A tryptophan sits in a strand at this site, the only one there, broad, flat and mostly greasy. What should an antibody set against it, and what should it do about the charged residues nearby? The target is a phage head morphogenesis protein of the SPP1 gp7 family from Ligilactobacillus ruminis, and the chain shown may be one domain of it. Everything here is computed, not measured: both the structures and the verdicts on binding come from a model's scoring of the interface.

Target: MPTLPAHPNCRCALSAYWKDEKSNVEVARLKRKKNTEKRVTINKEKQRKLIAEFRKNGGKVWQDAEAEAYLKKKGANAIVLSEDLIALKNKPTISEVLEELYHVKQFRDGKIDLTNVSRYKAEIEAQNYLLSVKNLYNIPKEEILETKANLQYWKERLKNEKNRNY

Starting design, an antibody Fv: VH: QVQLVQSGAEVKKPGSSVKVSCKVSGGSSSRFALNWVRQAPGQGLEWMGRISLYAGFTNYAQKFQGRVTITADESTSTAYMELSSLRSEDTAVYYCARMGTRRTKNIWGQGTMVTVSS VL: DIQMTQSPSSLSASVGDRVTITCQASQDIGDSLNWYQHKPGKAPNLLISDATHLHTGVPSRFSGSGSGTHFTFTISSLQPEDIATYYCQHWDGPFRVTFGQGTKLEIK

Here is the predicted structure of the unmutated complex.
């Protein structure tokens, strides 16, 4: 039984396709199953280093069993709850951590409002950031492929939103 | 500068409901979580709940679960706290607030006096 | 759930006195404890975050210390404008906020 994704800020490309039953949803689901042999997660020391600045500035990370249940309910791998609070799985991927920290920066820089256009632009910017640092952080190939898919998804959402407002 | 401006004082009868508004001016409410905190006469600060608009995330204190509803209207940058089945002990000043952290300034609304009396 | 217990519940002191307020957490919370000042007729104001860090503009007579389960808030030389109720505050889990009962400070 597929789980419908609902998270607007951090989105697995595979989750997005379950809304469109016929087309690429079935192909994406099969591809996702092949790629779910092993999520490459980062160890606690690497996590601690990545989020150290966030915590030093008063940021809180919600990462317990309740956080995982919440993320599962929302169909998301990570969520920015506020400029000072992020939710992560207990064993996140490096892309999940980097993306949420980038969204925190976007919030702090005043780049986020609640319009769909602003949200879609912010998501596009976050995916482009991940691609730009892929070699710096040795981001796994599977995550790079997901980031490229997410980038296309958000570009399509932005294009459709502009056409809707004619 | 971000400010939180609350609706005015209210007098309510027991059994009724009250809905207090909190408008974010000088910025967007989606930037931070809004908390609702009350203080009854002679009592301490009591957290009631929180909303995070960007994620659609709400939390309520267990004491108020079932009686409190916190919502927001993105188009007007306004959050609302509704407390139902009012009793005399709900007489208090109600605040909306951004709780401060090391990095972020605390921002509190001016407070809304709600008096529950027959 | 984490409980925050303040002591004393009220305190009367003279201008110039050193004032000490304590807060005890029911379990180890590291340094994740804040101190708020609530003056009559004003909104609550954050003075100290993460046990020891004074916010910008907070007078240096205010300080905080402690970690784990025991925390202390100190006013080194009480001033007339320090009349207020003081609260310790912690995030109870990732999303719930817990205040101590408060300490009402008055000038003799």
């Amino acid at each position: 039984m597929p789980t419908l994704p609902a998270h607007p800020n951090c989105r697995c490309a595979l989750s997005a396709y379950w809304k469109d039953e016929k087309s690429n949803v079935e192909v994406a689901r099969l591809k996702r199953k092949k790629n779910t042999e092993k999520r490459v997660t980062i160890n606690k020391e690497k996590q601690r280093k990545l989020i150290a600045e966030f915590r030093k500035n008063g940021g809180k990370v919600w990462q317990d069993a309740e956080a995982e249940a919440y993320l599962k309910k929302k169909g998301a791998n990570a969520i920015v709850l506020s400029e000072d609070l992020i939710a992560l799985k207990n064993k996140p991927t490096i892309s999940e951590v980097l993306e949420e920290l980038y969204h925190v920066k976007q919030f702090r820089d005043g780049k986020i409002d609640l319009t769909n256009v602003s949200r879609y632009k912010a998501e596009i910017e976050a995916q482009n950031y991940l691609l730009s640092v892929k070699n710096l952080y040795n981001i796994p190939k599977e995550e790079i492929l997901e980031t490229k898919a997410n980038l296309q998804y958000w570009k399509e959402r932005l294009k459709n939103e502009k056409n809707r407002n004619y | 500068q971000v400010q939180l401006v609350q609706s005015g004082a209210e007098v309510k009868k027991p059994g009724s409901s009250v809905k207090v508004s909190c408008k974010v001016s000088g910025g967007s409410s989606s930037r931070f979580a809004l908390n609702w905190v009350r203080q009854a006469p002679g009592q301490g600060l009591e957290w009631m709940g929180r909303i995070s608009l960007y994620a659609g995330f709400t939390n309520y204190a267990q004491k108020f679960q079932g009686r409190v509803t916190i919502t927001a209207d993105e188009s007007t940058s306004t959050a609302y706290m509704e407390l139902s089945s009012l009793r005399s002990e709900d007489t208090a000043v109600y605040y909306c607030a951004r709780m401060g952290t090391r990095r972020t300034k605390n921002i509190w609304g001016q407070g809304t006096m709600v008096t529950v009396s027959s | 759930d984490i409980q925050m217990t303040q002591s004393p519940s009220s305190l009367s002191a003279s201008v110039g006195d050193r004032v000490t307020i304590t807060c005890q957490a029911s379990q180890d919370i590291g340094d994740s404890l804040n101190w708020y000042q609530h003056k009559p007729g004003k909104a609550p104001n954050l003075l100290i975050s993460d046990a020891t860090h004074l916010h910008t503009g907070v007078p240096s007579r205010f300080s905080g210390s402690g970690s784990g389960t025991h925390f202390t808030f100190t006013i080194s030389s009480l001033q007339p404008e320090d009349i207020a109720t003081y609260y310790c505050q912690h995030w109870d889990g990732p999303f719930r906020v817990t205040f101590g009962q408060g300490t009402k400070l008055e000038i003799k």

Binder residues carry the prefix H: (heavy chain) or L: (light chain); target residues have none. Numbering runs sequentially along each chain. The tryptophan is W62. In the starting model H:F57, L:P94 and L:F95 pack against it. Nearby lie acidic E83 and D84, basic K60, and a greasy patch of F107, I112 and L114, which H:Y54 covers. Each variant is compared with the parent sequence, meaning the best design so far.

## Variant 1: H:R102W and L:P94Y

What if an arginine in CDR-H3 becomes tryptophan while a proline in CDR-L3 becomes tyrosine?

Prediction: the variant is predicted to bind far more weakly, and the parent sequence stays. In the parent, H:R102 reaches the backbone of K56 with a side-chain hydrogen bond, and L:P94 packs on W62. The model finds no placement it trusts for the variant, so no new contacts can be read. Losing arginine's charged, polar group may matter, but the two changes cannot be separated.

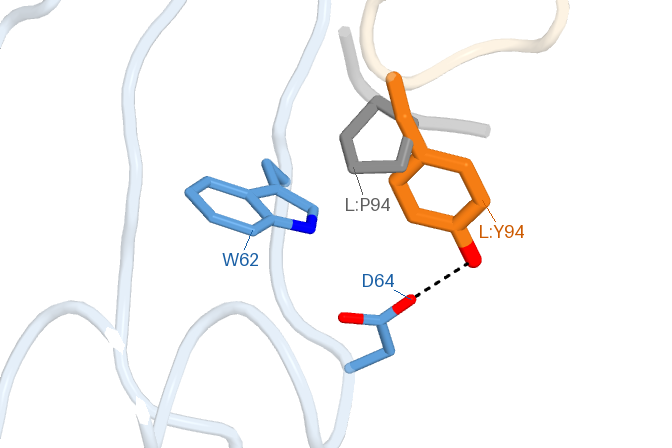
L:P94Y near W62 and D64, with the old side chain in gray, the new one in orange and the target in blue. Here and below, any dashes link polar atoms that lie close in one sampled model; the text follows the consensus of the predictions, so the two can differ.

## Variant 2: H:R98F

What does a phenylalanine do in place of the arginine at H:98, also in CDR-H3?

Prediction: binding is predicted to be about the same, and the parent sequence stays. H:R98 forms a salt bridge with E83; H:F98 has no steady contact with the target. Meanwhile H:R31, in CDR-H1, now packs on E83. Perhaps that second arginine makes up for the lost charge pair.

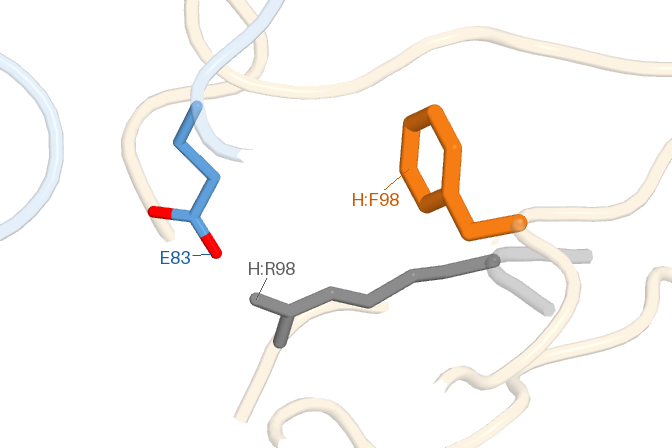
H:R98F beside E83 of the target.

## Variant 3: H:Y54W and L:P94Y

Can H:Y54, in CDR-H2, become a larger aromatic while L:P94 becomes tyrosine?

Prediction: the pair is disfavored by the calculation, and the parent sequence stays. H:Y54 packs on F107, I112 and L114, while L:P94 rests on W62. Once more the variant has no reliable modelled placement. Tryptophan's extra bulk may fit poorly, but L:P94Y has now appeared in two losing pairs, so neither change can be blamed alone.

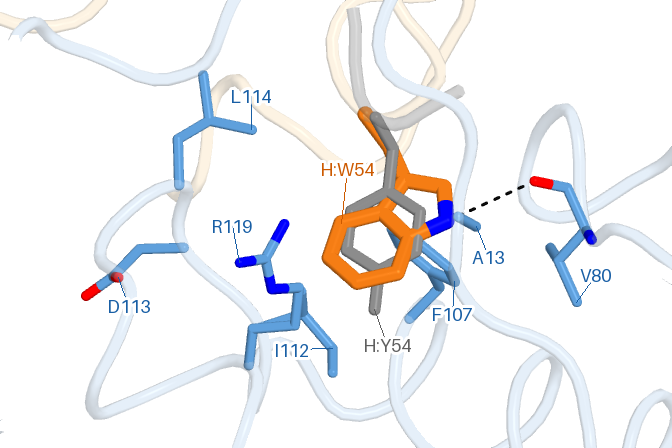
H:Y54W near A13, V80, F107, I112, D113, L114 and R119.

## Variant 4: H:S52M and L:P94S

What if a small polar serine in CDR-H2 becomes methionine, and L:P94 becomes serine?

Prediction: the variant is predicted to bind far more tightly and becomes the new parent sequence. H:S52 only grazes L81, whereas H:M52 packs on both L81 and L85. L:S94 gives up the packing on W62 for slight contact with W62 and D64. Elsewhere, L:D50 gains a salt bridge with K60 and L:F95 packs on E66. A long, greasy side chain plausibly suits two leucines, though the changes were made together.

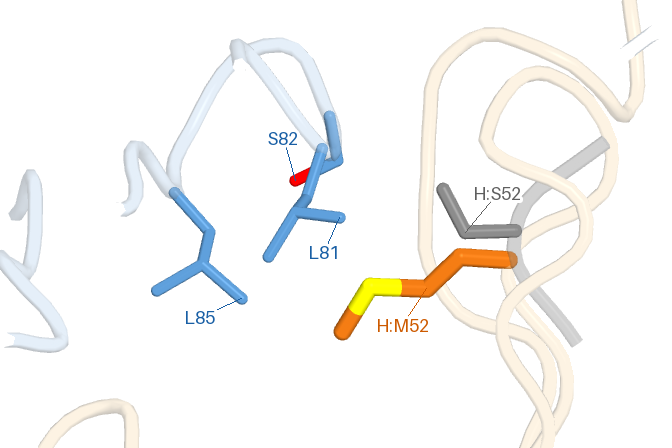
H:S52M facing L81, S82 and L85.

## Variant 5: H:R31K and L:S32V

Is one positive charge as good as another at H:31, with L:S32 in CDR-L1 changed to valine?

Prediction: this variant is far inferior by the score, and the parent sequence stays. H:R31 pairs backbone to backbone with E83, packs on it and forms a salt bridge with it; its side chain also hydrogen-bonds to the backbones of F107 and R108. H:K31 keeps all the E83 contacts and packs on F107, but loses those two side-chain hydrogen bonds. At L:32, both residues merely graze K60. These contacts do not explain so large a drop.

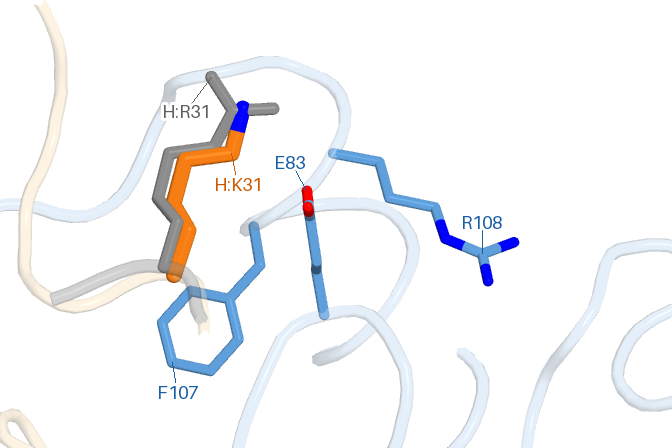
H:R31K near E83, F107 and R108.

## Variant 6: H:R31Q and H:F57G

What follows when H:R31 gives up its charge and H:F57, in CDR-H2, gives up its side chain?

Prediction: the double change is predicted to weaken binding, and the parent sequence stays. H:Q31 keeps the backbone pairing with E83 and a side-chain hydrogen bond to the backbone of F107. H:F57 had packed on W62, Y70 and L81; H:G57 touches nothing steadily. H:A55 swaps its packing on L81 for a backbone hydrogen bond to Y70, and L:R96 gains a salt bridge with E66. The missing aromatic ring is a reasonable suspect, not a proven one.

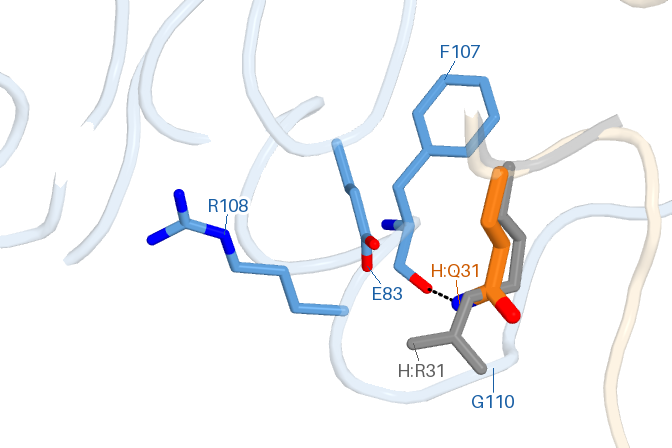
H:R31Q near E83, F107, R108 and G110.

## Variant 7: H:Y54F, H:T101Y and L:D50Y

What if H:Y54 loses only its hydroxyl, while H:T101 in CDR-H3 and L:D50 in CDR-L2 both become tyrosine?

Prediction: the trio is predicted to impair binding severely, and the parent sequence stays. Beforehand, H:Y54 packs on L14, F107, I112 and L114, H:T101 packs on D84, and L:D50 forms a salt bridge with K60. The variant cannot be placed with confidence. Tyrosine cannot replace aspartate's negative charge opposite K60, which may contribute, but three changes are tangled together.

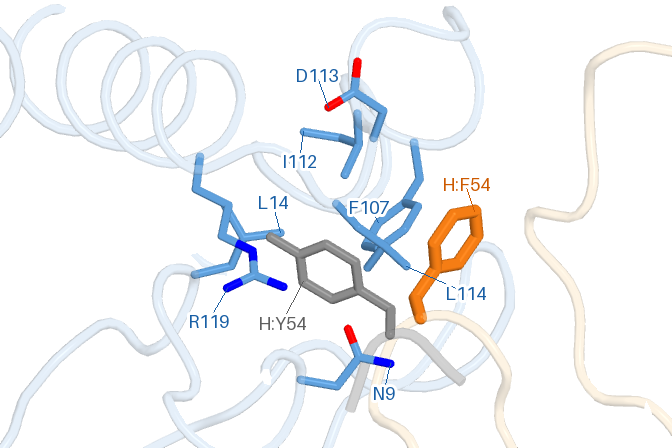
H:Y54F, laid onto the earlier design's pose, near N9, L14, F107, I112, D113, L114 and R119.

## Variant 8: H:S30A, H:G56D and H:T104L

What do three changes do at once, in CDR-H1, CDR-H2 and CDR-H3 respectively?

Prediction: the variant is favored by the calculation and becomes the new parent sequence. All three original residues make only slight contact. Now H:A30 packs on L114, H:D56 forms a salt bridge with K74, and H:L104 packs on E83. H:L53 also packs on L114, H:Y54 packs on R119, and the backbone of H:A55 hydrogen-bonds to Y70. The price is the H:R98 salt bridge with E83 and the packing of H:R103 on N57. Aspartate's charge suits K74, but the gain belongs to the set.

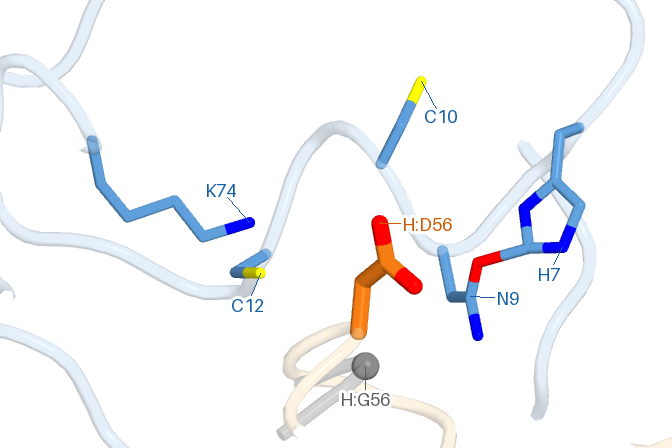
H:G56D near H7, N9, C10, C12 and K74.

## Variant 9: H:R31S

What happens if H:R31 alone is cut down to serine?

Prediction: the score hardly moves, so predicted binding is about level and the parent sequence stays. The salt bridge with E83 goes, as do the side-chain hydrogen bonds to the backbones of F107 and R108. H:S31 keeps the backbone pairing with E83, adds a hydrogen bond to that residue, and still packs on E83 and F107. The backbone hydrogen bond from H:A55 to Y70 is lost. Serine's small polar group seems to be enough here.

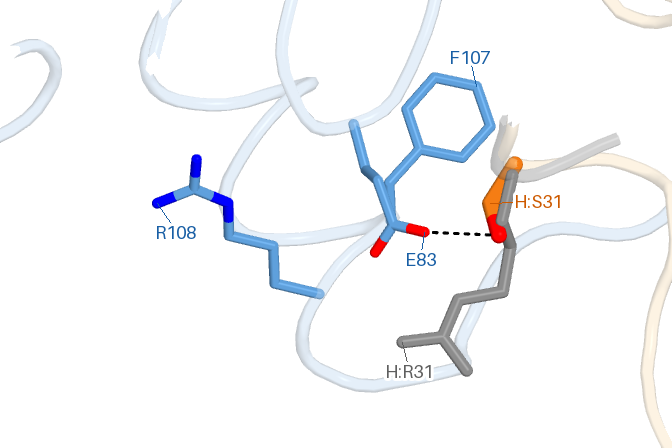
H:R31S near E83, F107 and R108.

## Variant 10: H:Y54S and H:D56S

Can two CDR-H2 residues, one aromatic and one acidic, both become serine?

Prediction: the variant is inferior by the score, and the parent sequence stays. H:Y54 had packed on C12, F107, I112, L114 and R119, with a backbone hydrogen bond to R119; H:D56 had its salt bridge with K74. Neither serine keeps a steady contact. The binder also shifts, and H:R31 loses its backbone pairing and packing with E83. H:R103 packing on D84 and an L:S32 hydrogen bond to K60 do not make up the difference. Serine offers neither a ring nor a charge, a likely weakness, though the shares are unknown.

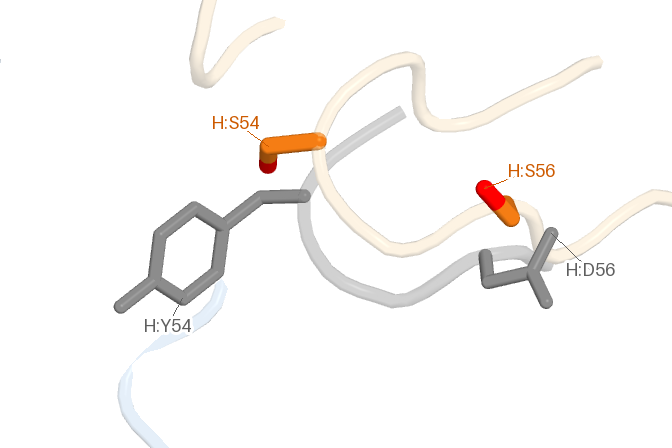
H:Y54S and H:D56S, with the old binder laid onto the new pose and no target residue close enough to be drawn.

## Variant 11: H:D56K and H:R103Y

What if the charge at H:56 is reversed while H:R103, in CDR-H3, becomes tyrosine?

Prediction: the pair is predicted to bind far more weakly, and the parent sequence stays. H:D56 loses its salt bridge with K74, and H:K56 only grazes Y17. H:R103 had salt bridges with E83 and D84 but also sat close to R108, a like charge; H:Y103 packs on N57 instead. H:A55 and H:T101 lose hydrogen bonds to Y70 and D84. A lysine near K74 invites repulsion, which may be part of the cost.

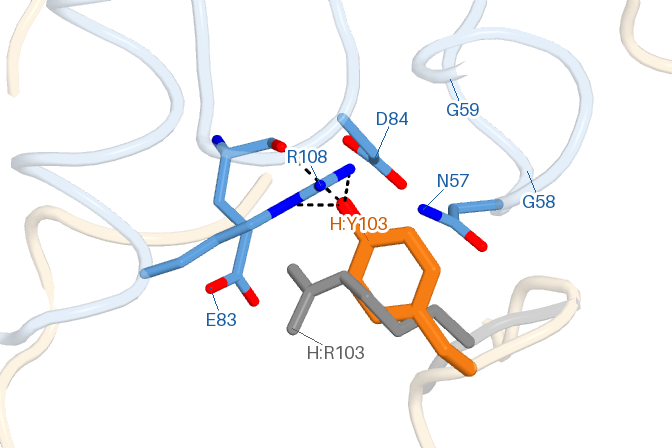
H:R103Y near N57, G58, G59, E83, D84 and R108.

## Variant 12: H:Y54R, L:G93P and L:R96Y

How does an arginine fare at H:54, alongside two changes in CDR-L3?

Prediction: the trio is strongly disfavored by the calculation, and the parent sequence stays. Of H:Y54's broad packing, H:R54 keeps only F107. L:P93, like the glycine before it, makes slight contact, while L:Y96 loses a light touch on E66. The pose shifts, costing H:R31 its backbone pairing with E83, although L:D31 gains a salt bridge with K60 and L:F95 packs on L81 and L85. A positive charge suits neither the greasy patch nor nearby R119, but this remains a joint result.

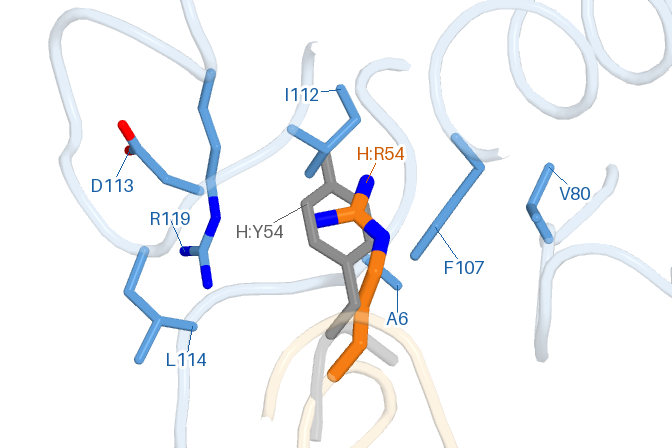
H:Y54R near A6, V80, F107, I112, D113, L114 and R119.

## Variant 13: H:A55F

Would a large aromatic at H:55, in CDR-H2, cover more of the target than alanine?

Prediction: this single change is predicted to weaken binding greatly, and the parent sequence stays. H:F55 still packs on L81 but loses the backbone hydrogen bond to Y70. The binder shifts: H:A30 leaves L114, and H:R31 loses its backbone pairing and packing with E83. New packing by H:R102 on N57 and H:R103 on D84 does not compensate. The ring is probably too bulky for this spot.

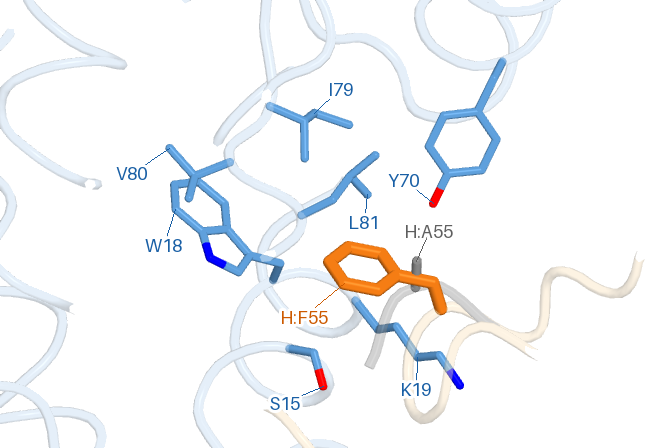
H:A55F, with the old binder laid onto the new pose, near S15, W18, K19, Y70, I79, V80 and L81.

## Variant 14: H:D56G and H:L104Q

What if H:D56 returns to glycine and H:L104 becomes a polar glutamine?

Prediction: the variant is predicted to impair binding, and the parent sequence stays. The salt bridge with K74 disappears. H:Q104 exchanges packing on E83 for a hydrogen bond to it. H:Y54 no longer packs on R119, and H:A55 and H:T101 lose hydrogen bonds to Y70 and D84. Glycine has no charge to offer K74, a plausible part of the loss.

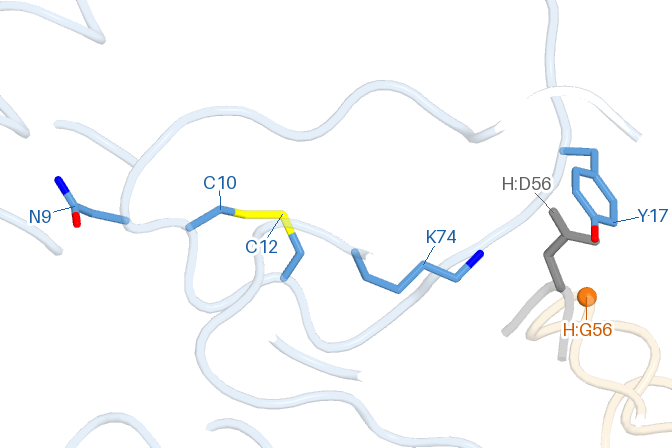
H:D56G near N9, C10, C12, Y17 and K74.

## Variant 15: L:F95L

Does L:95, in CDR-L3, need an aromatic ring, or will leucine do?

Prediction: leucine is superior by the score, and the variant becomes the new parent sequence. Both residues pack on W62 and E66, and the one listed difference is a loss, the backbone hydrogen bond from H:A55 to Y70. The contacts therefore leave the improvement unexplained. They show only that a smaller greasy side chain can still cover W62.

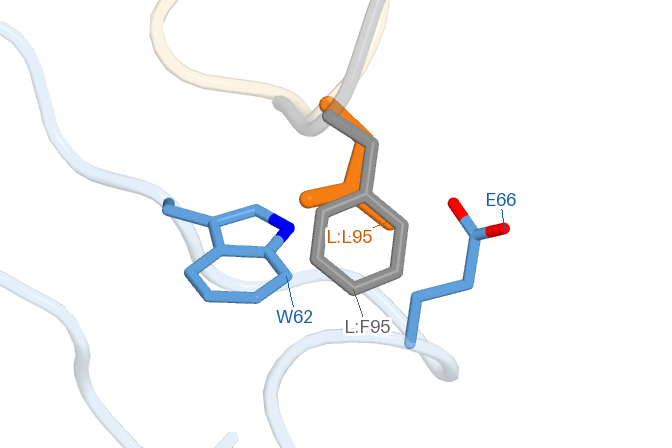
L:F95L against W62 and E66.

## Variant 16: H:R31S and H:R103D

What if H:R31S is tried again, now with an acidic residue replacing H:R103?

Prediction: the pair is predicted to improve binding and becomes the new parent sequence. H:S31 keeps the backbone pairing with E83 and packs on F107. H:D103 gives up salt bridges with E83 and D84 and only grazes N57, but it also removes a positive charge from beside R108. H:F32 now packs on E83, H:M52 on S82, and the backbone of H:Y54 hydrogen-bonds to R119, while H:T101 leaves D84. Relief from like charge may help. H:R31S alone was neutral in an earlier parent, which hints at H:R103D or the combination without settling it.

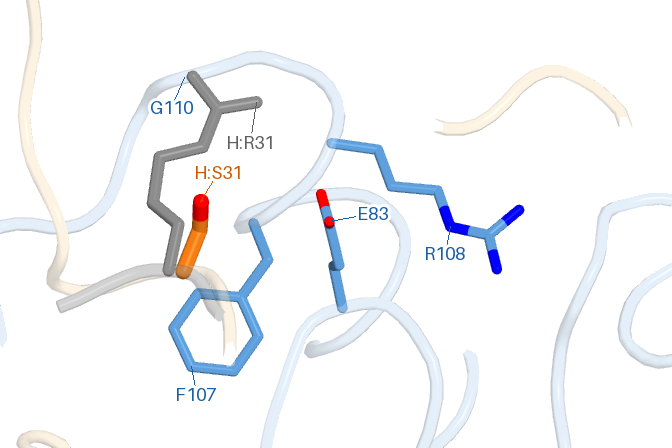
H:R31S near E83, F107, R108 and G110.

## Variant 17: H:Y54E, H:F57I and L:G93F

Can CDR-H2 take a glutamate at H:54 and an isoleucine at H:57, with phenylalanine at L:93?

Prediction: the trio is predicted to bind far more weakly, and the parent sequence stays. H:Y54 had packed on F107, I112, L114 and R119, and H:F57 on W62, Y70 and L81; L:G93 made only slight contacts. The model gives the variant no dependable placement. A negative charge is a poor match for the greasy patch, but the blame cannot be divided.

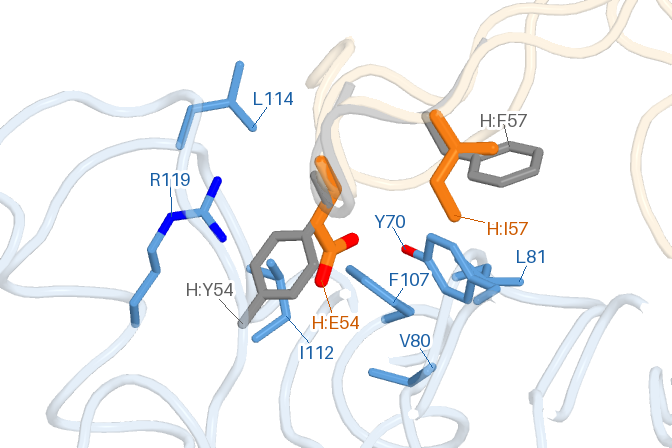
H:Y54E and H:F57I, laid onto the earlier design's pose, near Y70, V80, L81, F107, I112, L114 and R119.

## The final design

The overall best is the parent sequence set by H:R31S with H:R103D, predicted to bind far more tightly than the starting design.

Final design: VH: QVQLVQSGAEVKKPGSSVKVSCKVSGGSSASFALNWVRQAPGQGLEWMGRIMLYADFTNYAQKFQGRVTITADESTSTAYMELSSLRSEDTAVYYCARMGTRDLKNIWGQGTMVTVSS VL: DIQMTQSPSSLSASVGDRVTITCQASQDIGDSLNWYQHKPGKAPNLLISDATHLHTGVPSRFSGSGSGTHFTFTISSLQPEDIATYYCQHWDGSLRVTFGQGTKLEIK

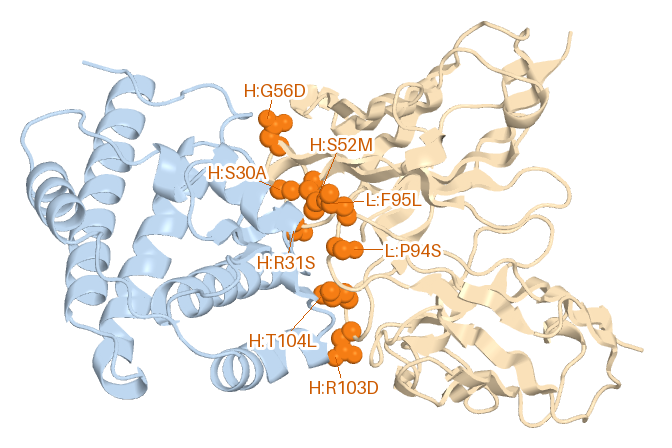
The whole final complex, with the target in pale blue, the binder in pale orange and the side chains that differ from the start as orange spheres.

## What this target wants from a binder

Around W62, Y70, L81 and L85, the predictions favor greasy side chains of the right size. H:M52, H:F57 and L:L95 fill this role. H:A55 should stay small, the clearest warning here, because phenylalanine was tested there alone.

Against F107, I112, L114 and R119, the predictions favor keeping H:Y54. Every replacement tried there lost, though always alongside other changes. H:A30 and H:L53 add packing on L114.

Charge needs matching residue by residue. L:D50 suits K60, and H:R102 reaches the backbone of K56; each was replaced only in a losing combination. Aspartate at H:56 arrived in a winning set, and each later replacement lost in company, yet its salt bridge with K74 is not among the final model's listed contacts. E83 tolerates more freedom: H:R98F and H:R31S each left the prediction about level, while H:S31 still pairs with E83 through its backbone. Near R108, an extra positive charge at H:103 looks dispensable, with aspartate favored only as part of a pair.

The predictions advise against bulk at H:55, and more tentatively against charge at H:54, a lost ring at H:57 or a positive residue facing K74.